Mutating a nanobody against a Naegleria 2H phosphoesterase

An isoleucine on a helix, with glutamates on either side, marked the site studied here. The target was the Swiss Army Knife 2H phosphoesterase domain-containing protein from Naegleria, possibly a single domain of it, and the binder was a 125-residue nanobody. All structures and binding effects were computed, so however plausible, they remain unmeasured predictions.

Target sequence: MAPKHSSKIGKKTISSTLGQGELVFNGGYLGLSGEIVEIFCETFKPHIEKHVPKEYQKKKDDRDKSSHHHITLMLKEDVKKALEALPNVFPDFLPPNANAESLNIEHLLNVMAQNVNFSEIKCLGIGRQAKGSDETLFLVVEWPSANSFLQKVNATTRDFHITLGFKDKDIHGVAKNYTTLLK

Starting nanobody: QVQLVESGGGSVQAGGSLRLSCAASGTISSFLKMGWFRQAPGKEREGVAALFVKNGSAYYADSVKGRFTVSLDNAKNTVYLQMNSLKPEDTALYYCAAKDPSDTDYSQQDGYDYWGQGTQVTVSA

Modelled complex:
């Protein structure tokens, strides 16, 4: 039986040494946004302006309906898996006798806020992927405790990244890690 | 070495306003971001506001959103924190901080490299 509230939206404010941020589930994916993410875009801003065409950036902004950036942690299917895993993996962070049917997105966000390190996030620089005529540029992010959390809750571990822009559409299912760094 | 000096603190009644200033010895436009922090007695220091210098984007702690505004005057090389609708829980020592873009280690000192000495804000009921 699926968790009762797995499709609802939710958000949780995060404070770390990188600044203020929000964990947000919008019904399709769970991501991190805010100062915590934008600091990397500002850090690499001259390099981004040099390597990411403004038209590519506009395509990303049109897709996201925002000039703000995010790091995706889980797609909706992984959110469902995580909710189902929480009672067995993180019982001490849940109400007594909690089960998957009684848990919602707010429980998951609270567990993540307490068990993922939001100060360790590291940006390596601009990565690039191409497939056919498609091209995408992103910041490569390392976030070990987030992948450890994902693994514990039976979610897919990820090449964390911040999408900066793409020619026509983003490319999925390809590496977006240190092997993709420019120069 | 960069020095930051806060001013504008003082005592006000609840509902009042204050404007804090942070003067820098180095050129503020060379920093990645400027921040304001506060520490009440017996509490951990907490971030209040941040301003990315190049694009002017500002971020606030939930407890101060809508009441506080961070801003930059490049000509005066000064960052401001306008504090409106002050509450007794805003009572704290307020610090200005700056992040050097050349230091990519964000894990130390709440993610900032340079800190001022602080200015006291006291809000009476």
């Amino acid at each position: 039986m699926a968790p009762k509230h797995s499709s609802k939206i939710g958000k949780k404010t995060i404070s770390s040494t990188l600044g203020q941020g929000e964990l947000v589930f919008n019904g399709g994916y769970l991501g991190l946004s805010g100062e915590i993410v934008e600091i990397f875009c500002e850090t690499f801003k001259p390099h981004i302006e040099k390597h990411v065409p403004k038209e590519y950036q506009k395509k990303k902004d049109d897709r996201d309906k925002s000039s703000h950036h995010h790091i995706t942690l889980m797609l909706k299917e992984d959110v469902k898996k995580a909710l189902e895993a929480l009672p067995n993996v993180f019982p001490d962070f849940l109400p007594p006798n909690a089960n998957a049917e009684s848990l919602n997105i707010e429980h998951l966000l609270n567990v993540m806020a307490q068990n993922v390190n939001f100060s360790e996030i590291k940006c390596l620089g601009i990565g690039r992927q191409a497939k056919g005529s498609d091209e995408t540029l992103f910041l490569v992010v390392e976030w070990p405790s987030a992948n450890s959390f994902l693994q514990k809750v039976n979610a897919t571990t990820r090449d964390f990244h911040i999408t900066l822009g793409f020619k026509d559409k983003d490319i999925h299912g390809v590496a977006k890690n240190y092997t993709t760094l420019l120069k | 070495q960069v020095q930051l000096v806060e001013s504008g603190g003082g005592s006000v009644q609840a509902g009042g306003s204050l404007r804090l200033s942070c003067a820098a010895s180095g050129t503020i436009s060379s920093f990645l971001k400027m921040g304001w922090f506060r520490q009440a007695p017996g509490k951990e220091r907490e971030g209040v506001a941040a301003l990315f210098v190049k694009n002017g984007s500002a971020y606030y702690a939930d407890s101060v959103k809508g009441r506080f505004t961070v801003s930059l005057d490049n000509a005066k090389n000064t960052v401001y924190l306008q504090m409106n609708s002050l509450k007794p829980e805003d009572t704290a020592l307020y610090y200005c901080a700056a992040k050097d873009p050349s230091d990519t280690d964000y894990s130390q000192q709440d993610g900032y490299d340079y800190w001022g000495q602080g200015t006291q804000v006291t809000v009476s009921a």

Residues are numbered sequentially along each chain, without an antibody numbering scheme. In the starting model, the nanobody's Lys33 formed a salt bridge with the target's Glu35, while its Leu32, Phe52, Asn55 and Tyr59 lay along the helix bearing Ile39. Its Tyr106 reached between that helix and the target's Thr17 loop, and its framework Asp62 hydrogen-bonded to the target's Thr13. Every mutation was made in the nanobody, on the best design so far, called the current lead.

Design 1. Leu32 to Trp, in CDR1, was evaluated, and the resulting nanobody was predicted to bind much more loosely than the starting design. Leucine had rested against the target's Glu42, whereas the tryptophan variant could not be placed reliably. The indole was probably too bulky for this spot.

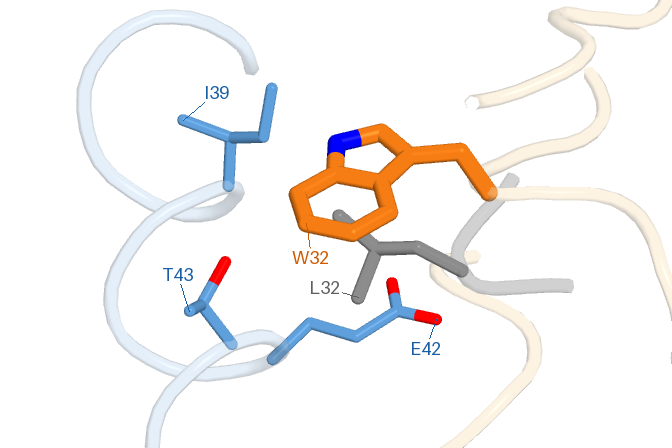
Leu32 to Trp beside the target's Ile39, Glu42 and Thr43, with the old side chain gray, the new one orange and target residues blue. Dashes in these pictures mark polar contacts in a single prediction; the discussion ignores those that don't recur across predictions.

Design 2. The short version for Ser57 to Arg, in CDR2, was that binding was likely much better. Serine had made no lasting contact. Arginine formed a salt bridge with the target's Glu38, hydrogen-bonded to Ser67 and His68, and lay against His68. Its length and positive charge apparently let it engage the acidic helix and a neighboring loop together. This design became the current lead.

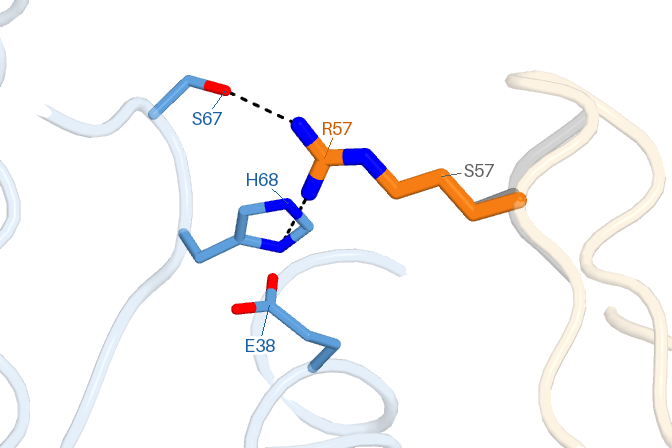
Ser57 to Arg with the target's Glu38, Ser67 and His68.

Design 3. Gly111 to Gln, in CDR3, was likely detrimental to binding relative to the current lead and was set aside. Both residues only grazed the target's Thr17. The nanobody's Tyr106, however, gained contact with the target's Phe44 while losing Leu18, Ile39 and its hydrogen bond to Thr43. The added side chain seemed to displace the tyrosine without supplying a useful contact itself.

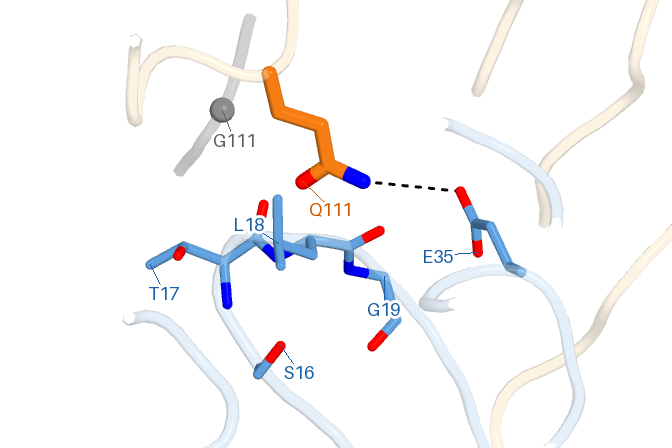
Gly111 to Gln near the target's Ser16, Thr17, Leu18, Gly19 and Glu35.

Design 4. For the variant combining Arg57 to Tyr, Tyr106 to Asn and Asp110 to Glu, binding was expected to be far weaker than the current lead's. No dependable complex emerged. The mutations removed both the charge that paired with the target's Glu38 and the ring that covered Leu18, Ile39 and Phe40, while Asp110 had only brushed Thr17. Their individual effects could not be separated.

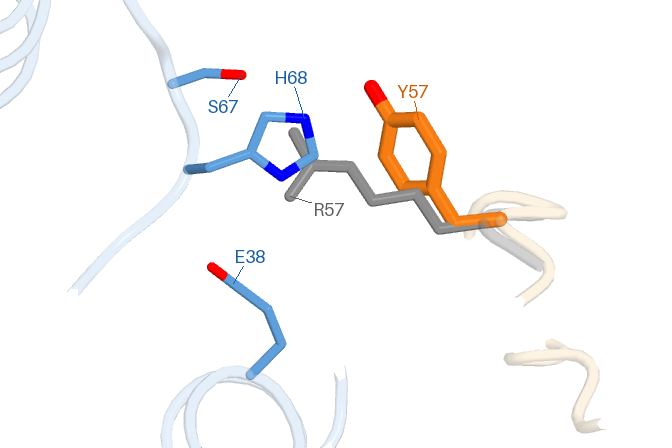
Arg57 to Tyr, laid onto the earlier design's pose, with the target's Glu38, Ser67 and His68.

Design 5. Asp103 to Asn, in CDR3, was tested next and gave a predicted tighter binder, which became the current lead. Neither side chain touched the target consistently, so the contacts did not explain the gain. Removing a negative charge may have eased the approach to a glutamate-rich surface.

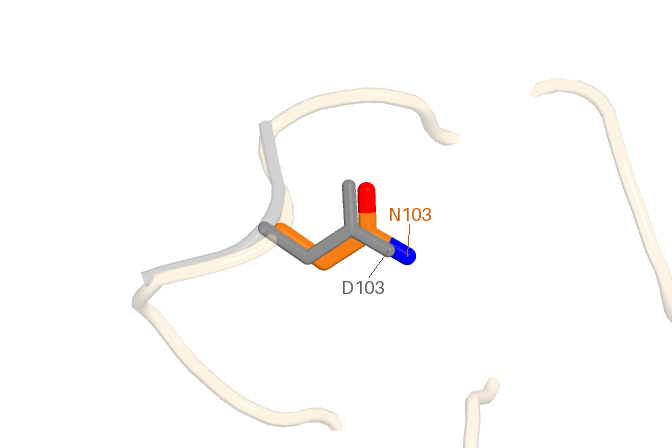
Asp103 to Asn, with no target residue close enough to be drawn.

Design 6. The verdict on Arg57 to Gly, Gly111 to Tyr and Tyr112 to Arg together was likely much worse binding. The model found no trustworthy arrangement. Glycine could not replace arginine's bonds to the target's Glu38, Ser67 and His68, but the two CDR3 mutations, at positions that had skimmed Thr17 and Glu35, might also have contributed.

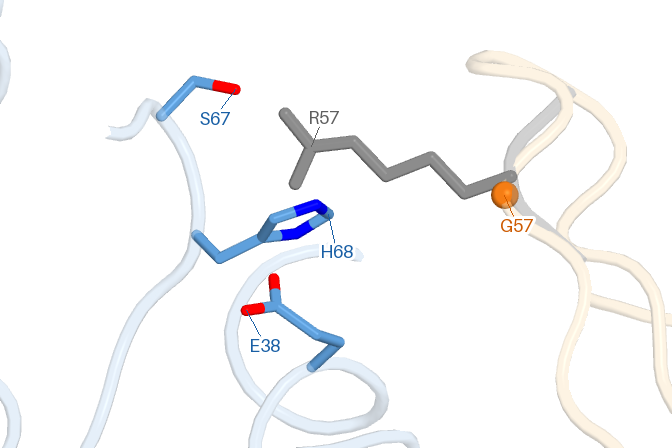
Arg57 to Gly with the target's Glu38, Ser67 and His68.

Design 7. Arg57 to Leu, Tyr106 to Asp and Asp110 to Gly were together likely to be highly detrimental to binding. The variant's position on the target was uncertain. Leucine could not form a salt bridge with the target's Glu38, and aspartate put a charge where tyrosine had met the nonpolar Leu18 and Ile39. Either was a plausible cause, as was a change in CDR3 shape from the glycine.

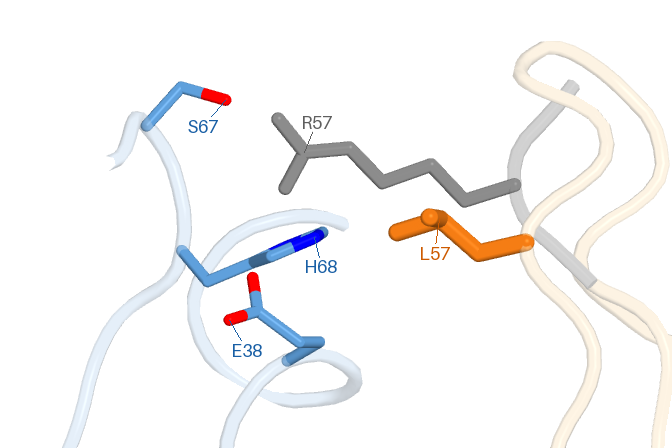
Arg57 to Leu with the target's Glu38, Ser67 and His68.

Design 8. For the Lys99 to Arg variant, in CDR3, binding was expected to fall well below the current lead's. Lysine had made no regular contact, and arginine just reached the target's Ile39. The nanobody's Tyr106 gained packing against Phe40 and Thr43 but lost its backbone hydrogen bond to Thr17, which suggested an unfavorable shift of CDR3. Design 5 remained the current lead.

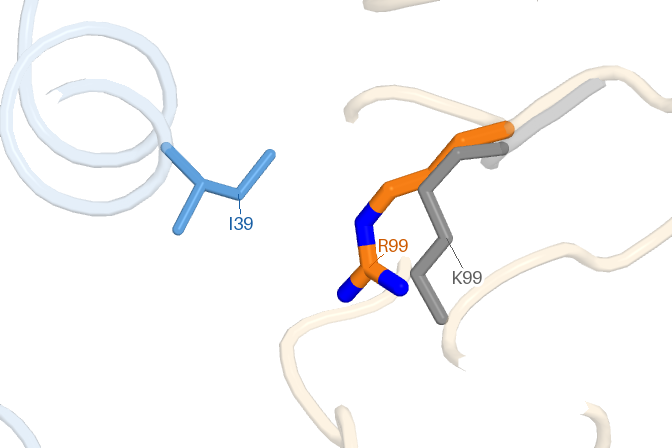
Lys99 to Arg beside the target's Ile39.

Design 9. Lys99 to Arg, Tyr106 to Phe and Gly111 to Gln were evaluated together, and the result was a predicted tighter binder than the current lead. Arg99 now packed against the target's Ile39. Phe106 gave up tyrosine's hydrogen bonds to Thr17 and Thr43 and nestled against Leu18, Ile39, Phe40 and Thr43. Gln111 hydrogen-bonded to the Thr17 backbone and touched Leu18 and Ile39. Elsewhere, the nanobody's Leu32 lost contact with Ile39, and its Arg57 lost the hydrogen bond to His68. Arg99 and Gln111 had each been unfavorable alone, so the three residues may have fitted cooperatively, although Phe106 was never tested separately. All three were carried forward in the new lead.

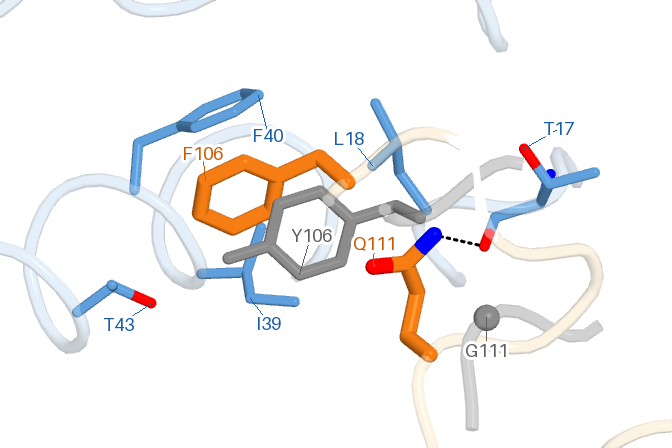
Tyr106 to Phe and Gly111 to Gln with the target's Thr17, Leu18, Ile39, Phe40 and Thr43.

Design 10. In brief, Phe106 to Leu meant likely much worse binding. Leucine kept contact with the target's Phe40 and Thr43 but not with Leu18 or Ile39, and the nanobody's Gln111 also came away from Ile39. A nonpolar side chain was apparently insufficient without the reach and flat face of a ring.

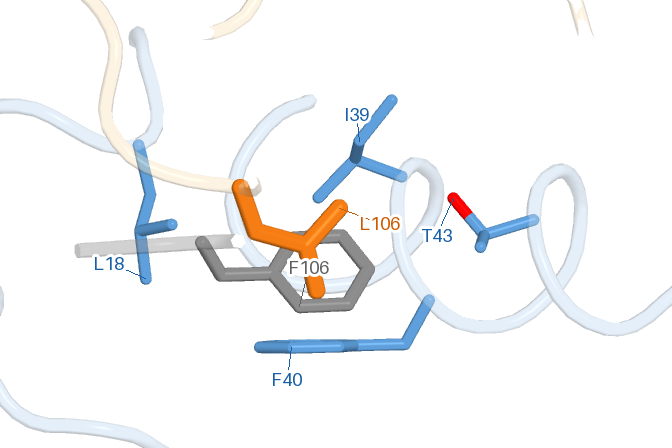
Phe106 to Leu with the target's Leu18, Ile39, Phe40 and Thr43.

Design 11. Ala50 to Phe, in CDR2, was likely very harmful to binding relative to the current lead. Alanine had lightly touched the target's Glu35, and with phenylalanine no convincing complex formed. The ring probably crowded that glutamate or the surrounding nanobody residues.

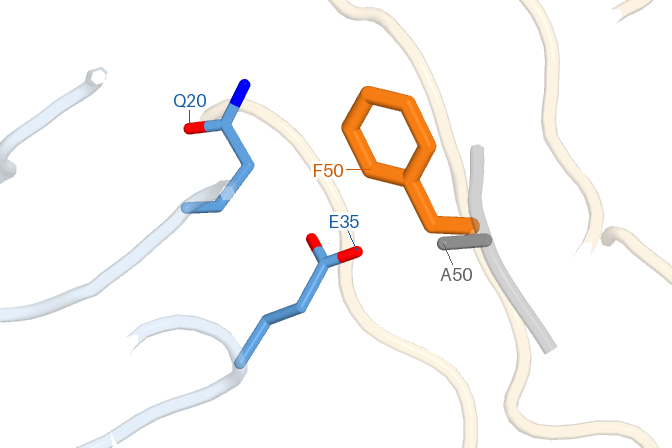
Ala50 to Phe near the target's Gln20 and Glu35.

Design 12. For Lys33 to Leu, in CDR1, the expectation was weaker binding than the current lead's. The salt bridge with the target's Glu35 gave way to glancing contacts with Glu35 and Ile39. The nanobody's Thr104 gained contact with Thr43, but its Gln111 lost the bond to the Thr17 backbone. The charge pair thus seemed useful, though the complex held together without it.

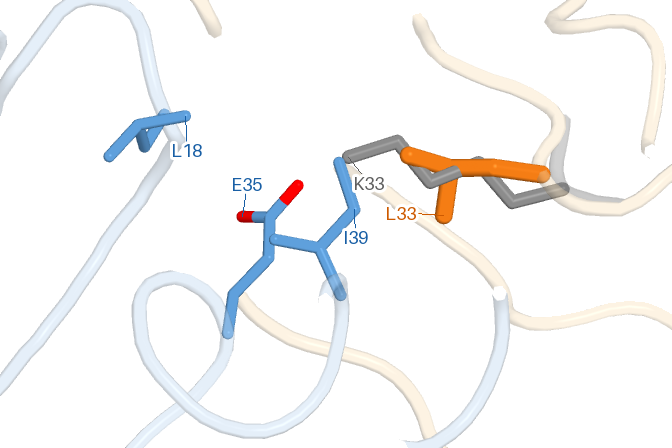
Lys33 to Leu with the target's Leu18, Glu35 and Ile39.

Design 13. The mutation under test was Phe52 to Leu, in CDR2, and it gave a far looser binder by prediction. Phenylalanine had spanned the target's Glu35, Glu38, Ile39 and Glu42, while the leucine variant had no well-defined placement. A broad ring presumably covered the isoleucine and the glutamates' nonpolar stems better than a branched chain could.

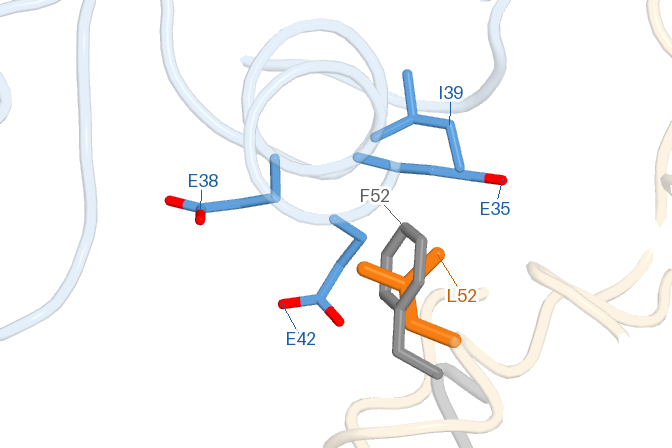
Phe52 to Leu with the target's Glu35, Glu38, Ile39 and Glu42.

Design 14. Phe106 to Arg came down to likely much poorer binding. The contacts with the target's Leu18, Ile39, Phe40 and Thr43 gave way to an unreliable model. Although arginine had suited position 57, here it would have pressed a charge into a largely nonpolar patch.

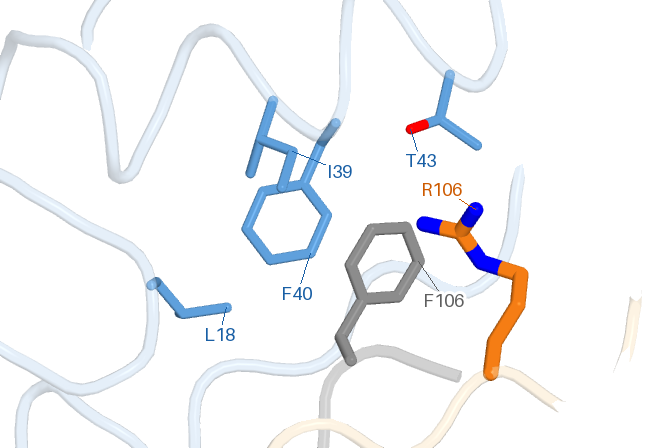
Phe106 to Arg, laid onto the earlier design's pose, with the target's Leu18, Ile39, Phe40 and Thr43.

Design 15. Asp110 to Ser, in CDR3, was likely to be strongly detrimental to binding. Aspartate had scarcely met the target's Thr17, and serine made no stable contact. The nanobody's Lys33 gained packing on Glu35, and its Arg57 and Arg99 gained hydrogen bonds to His68 and Thr43, respectively. Its Gln111, however, left Leu18 and Ile39. Asp110 may therefore have helped hold CDR3 in shape.

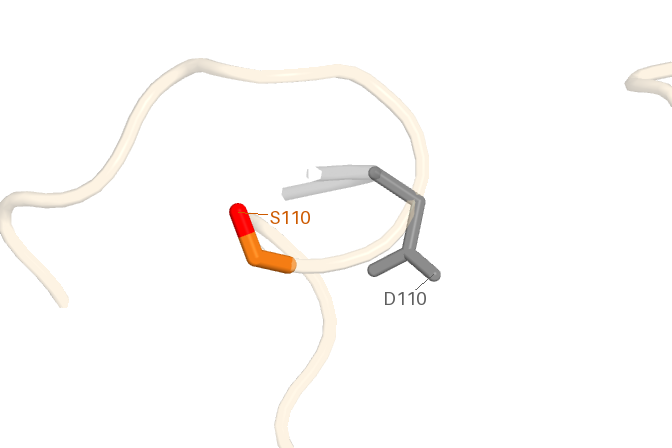
Asp110 to Ser, with the old binder laid onto the new pose and no target residue near enough to be drawn.

Design 16. With Arg57 to Ser, Phe106 to Arg and Gln108 to Asp, binding was expected to be much weaker than the current lead's. The docking was indeterminate. The variant lacked the salt bridge to the target's Glu38 and repeated the unfavorable mutation of design 14, so little could be inferred about Gln108, which had only grazed Thr17.

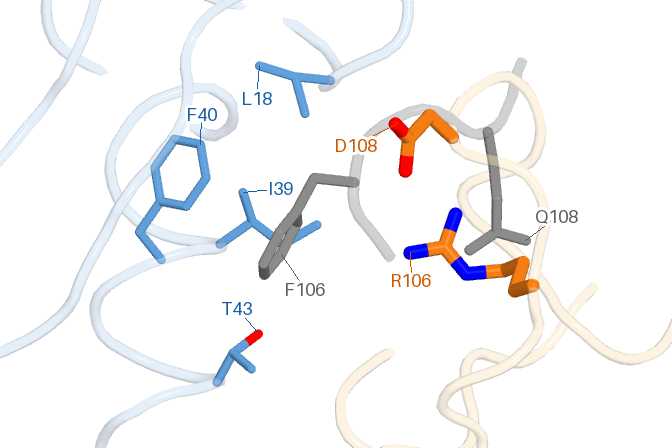
Phe106 to Arg and Gln108 to Asp, laid onto the earlier design's pose, with the target's Leu18, Ile39, Phe40 and Thr43.

Design 17. Arg57 to Thr, Tyr59 to Asn and Phe106 to Leu were assessed together and yielded a much looser predicted binder, with no credible pose. Smaller residues replaced the arginine at the target's Glu38, the tyrosine over Gly34 and Glu35, and the phenylalanine on the nonpolar patch. Leu106 had been costly alone, leaving the shares of the other two unknown.

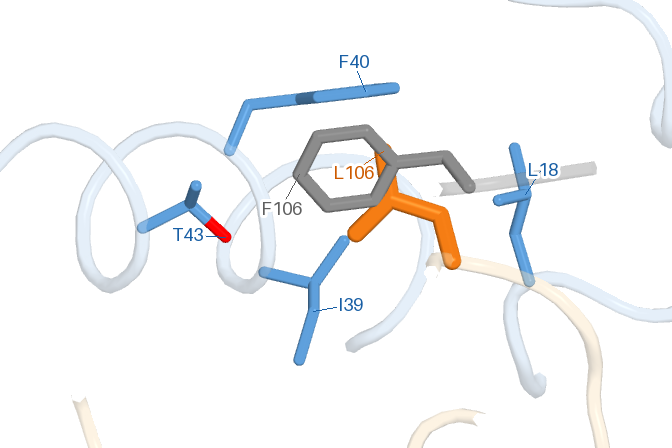
Phe106 to Leu against the target's Leu18, Ile39, Phe40 and Thr43.

Design 9 was the best overall. It carried Ser57 to Arg, Lys99 to Arg, Asp103 to Asn, Tyr106 to Phe and Gly111 to Gln, had a confidently modelled interface, and was predicted to bind far better than the starting nanobody.

Final nanobody: QVQLVESGGGSVQAGGSLRLSCAASGTISSFLKMGWFRQAPGKEREGVAALFVKNGRAYYADSVKGRFTVSLDNAKNTVYLQMNSLKPEDTALYYCAARDPSNTDFSQQDQYDYWGQGTQVTVSA

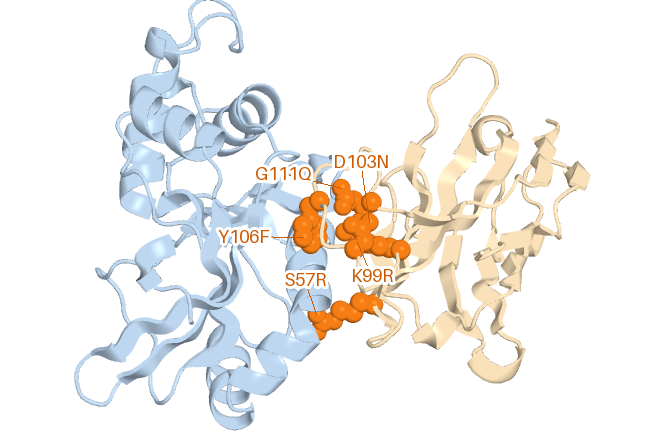
The whole final complex, with the target pale blue, the binder pale orange and side chains that differ from the start as orange spheres.

The predictions favored a binder that covered the target's Ile39 with aromatic rings and met the nearby glutamates with positive charges. Nanobody position 52 called for a ring across the helix, and position 106 for one on the patch of Leu18, Ile39, Phe40 and Thr43. Arg57 suited the target's Glu38 and the Ser67 loop, and Lys33 suited Glu35. Arg99 and Gln111 were favored only in combination with Phe106. The nanobody's Leu32, Asn55, Tyr59 and Asp62 completed the interface, while Asn103 and Asp110 were preferred despite little direct contact. The predictions disfavored large rings at positions 32 and 50, leucine in place of Lys33 or either phenylalanine, and a charge at position 106.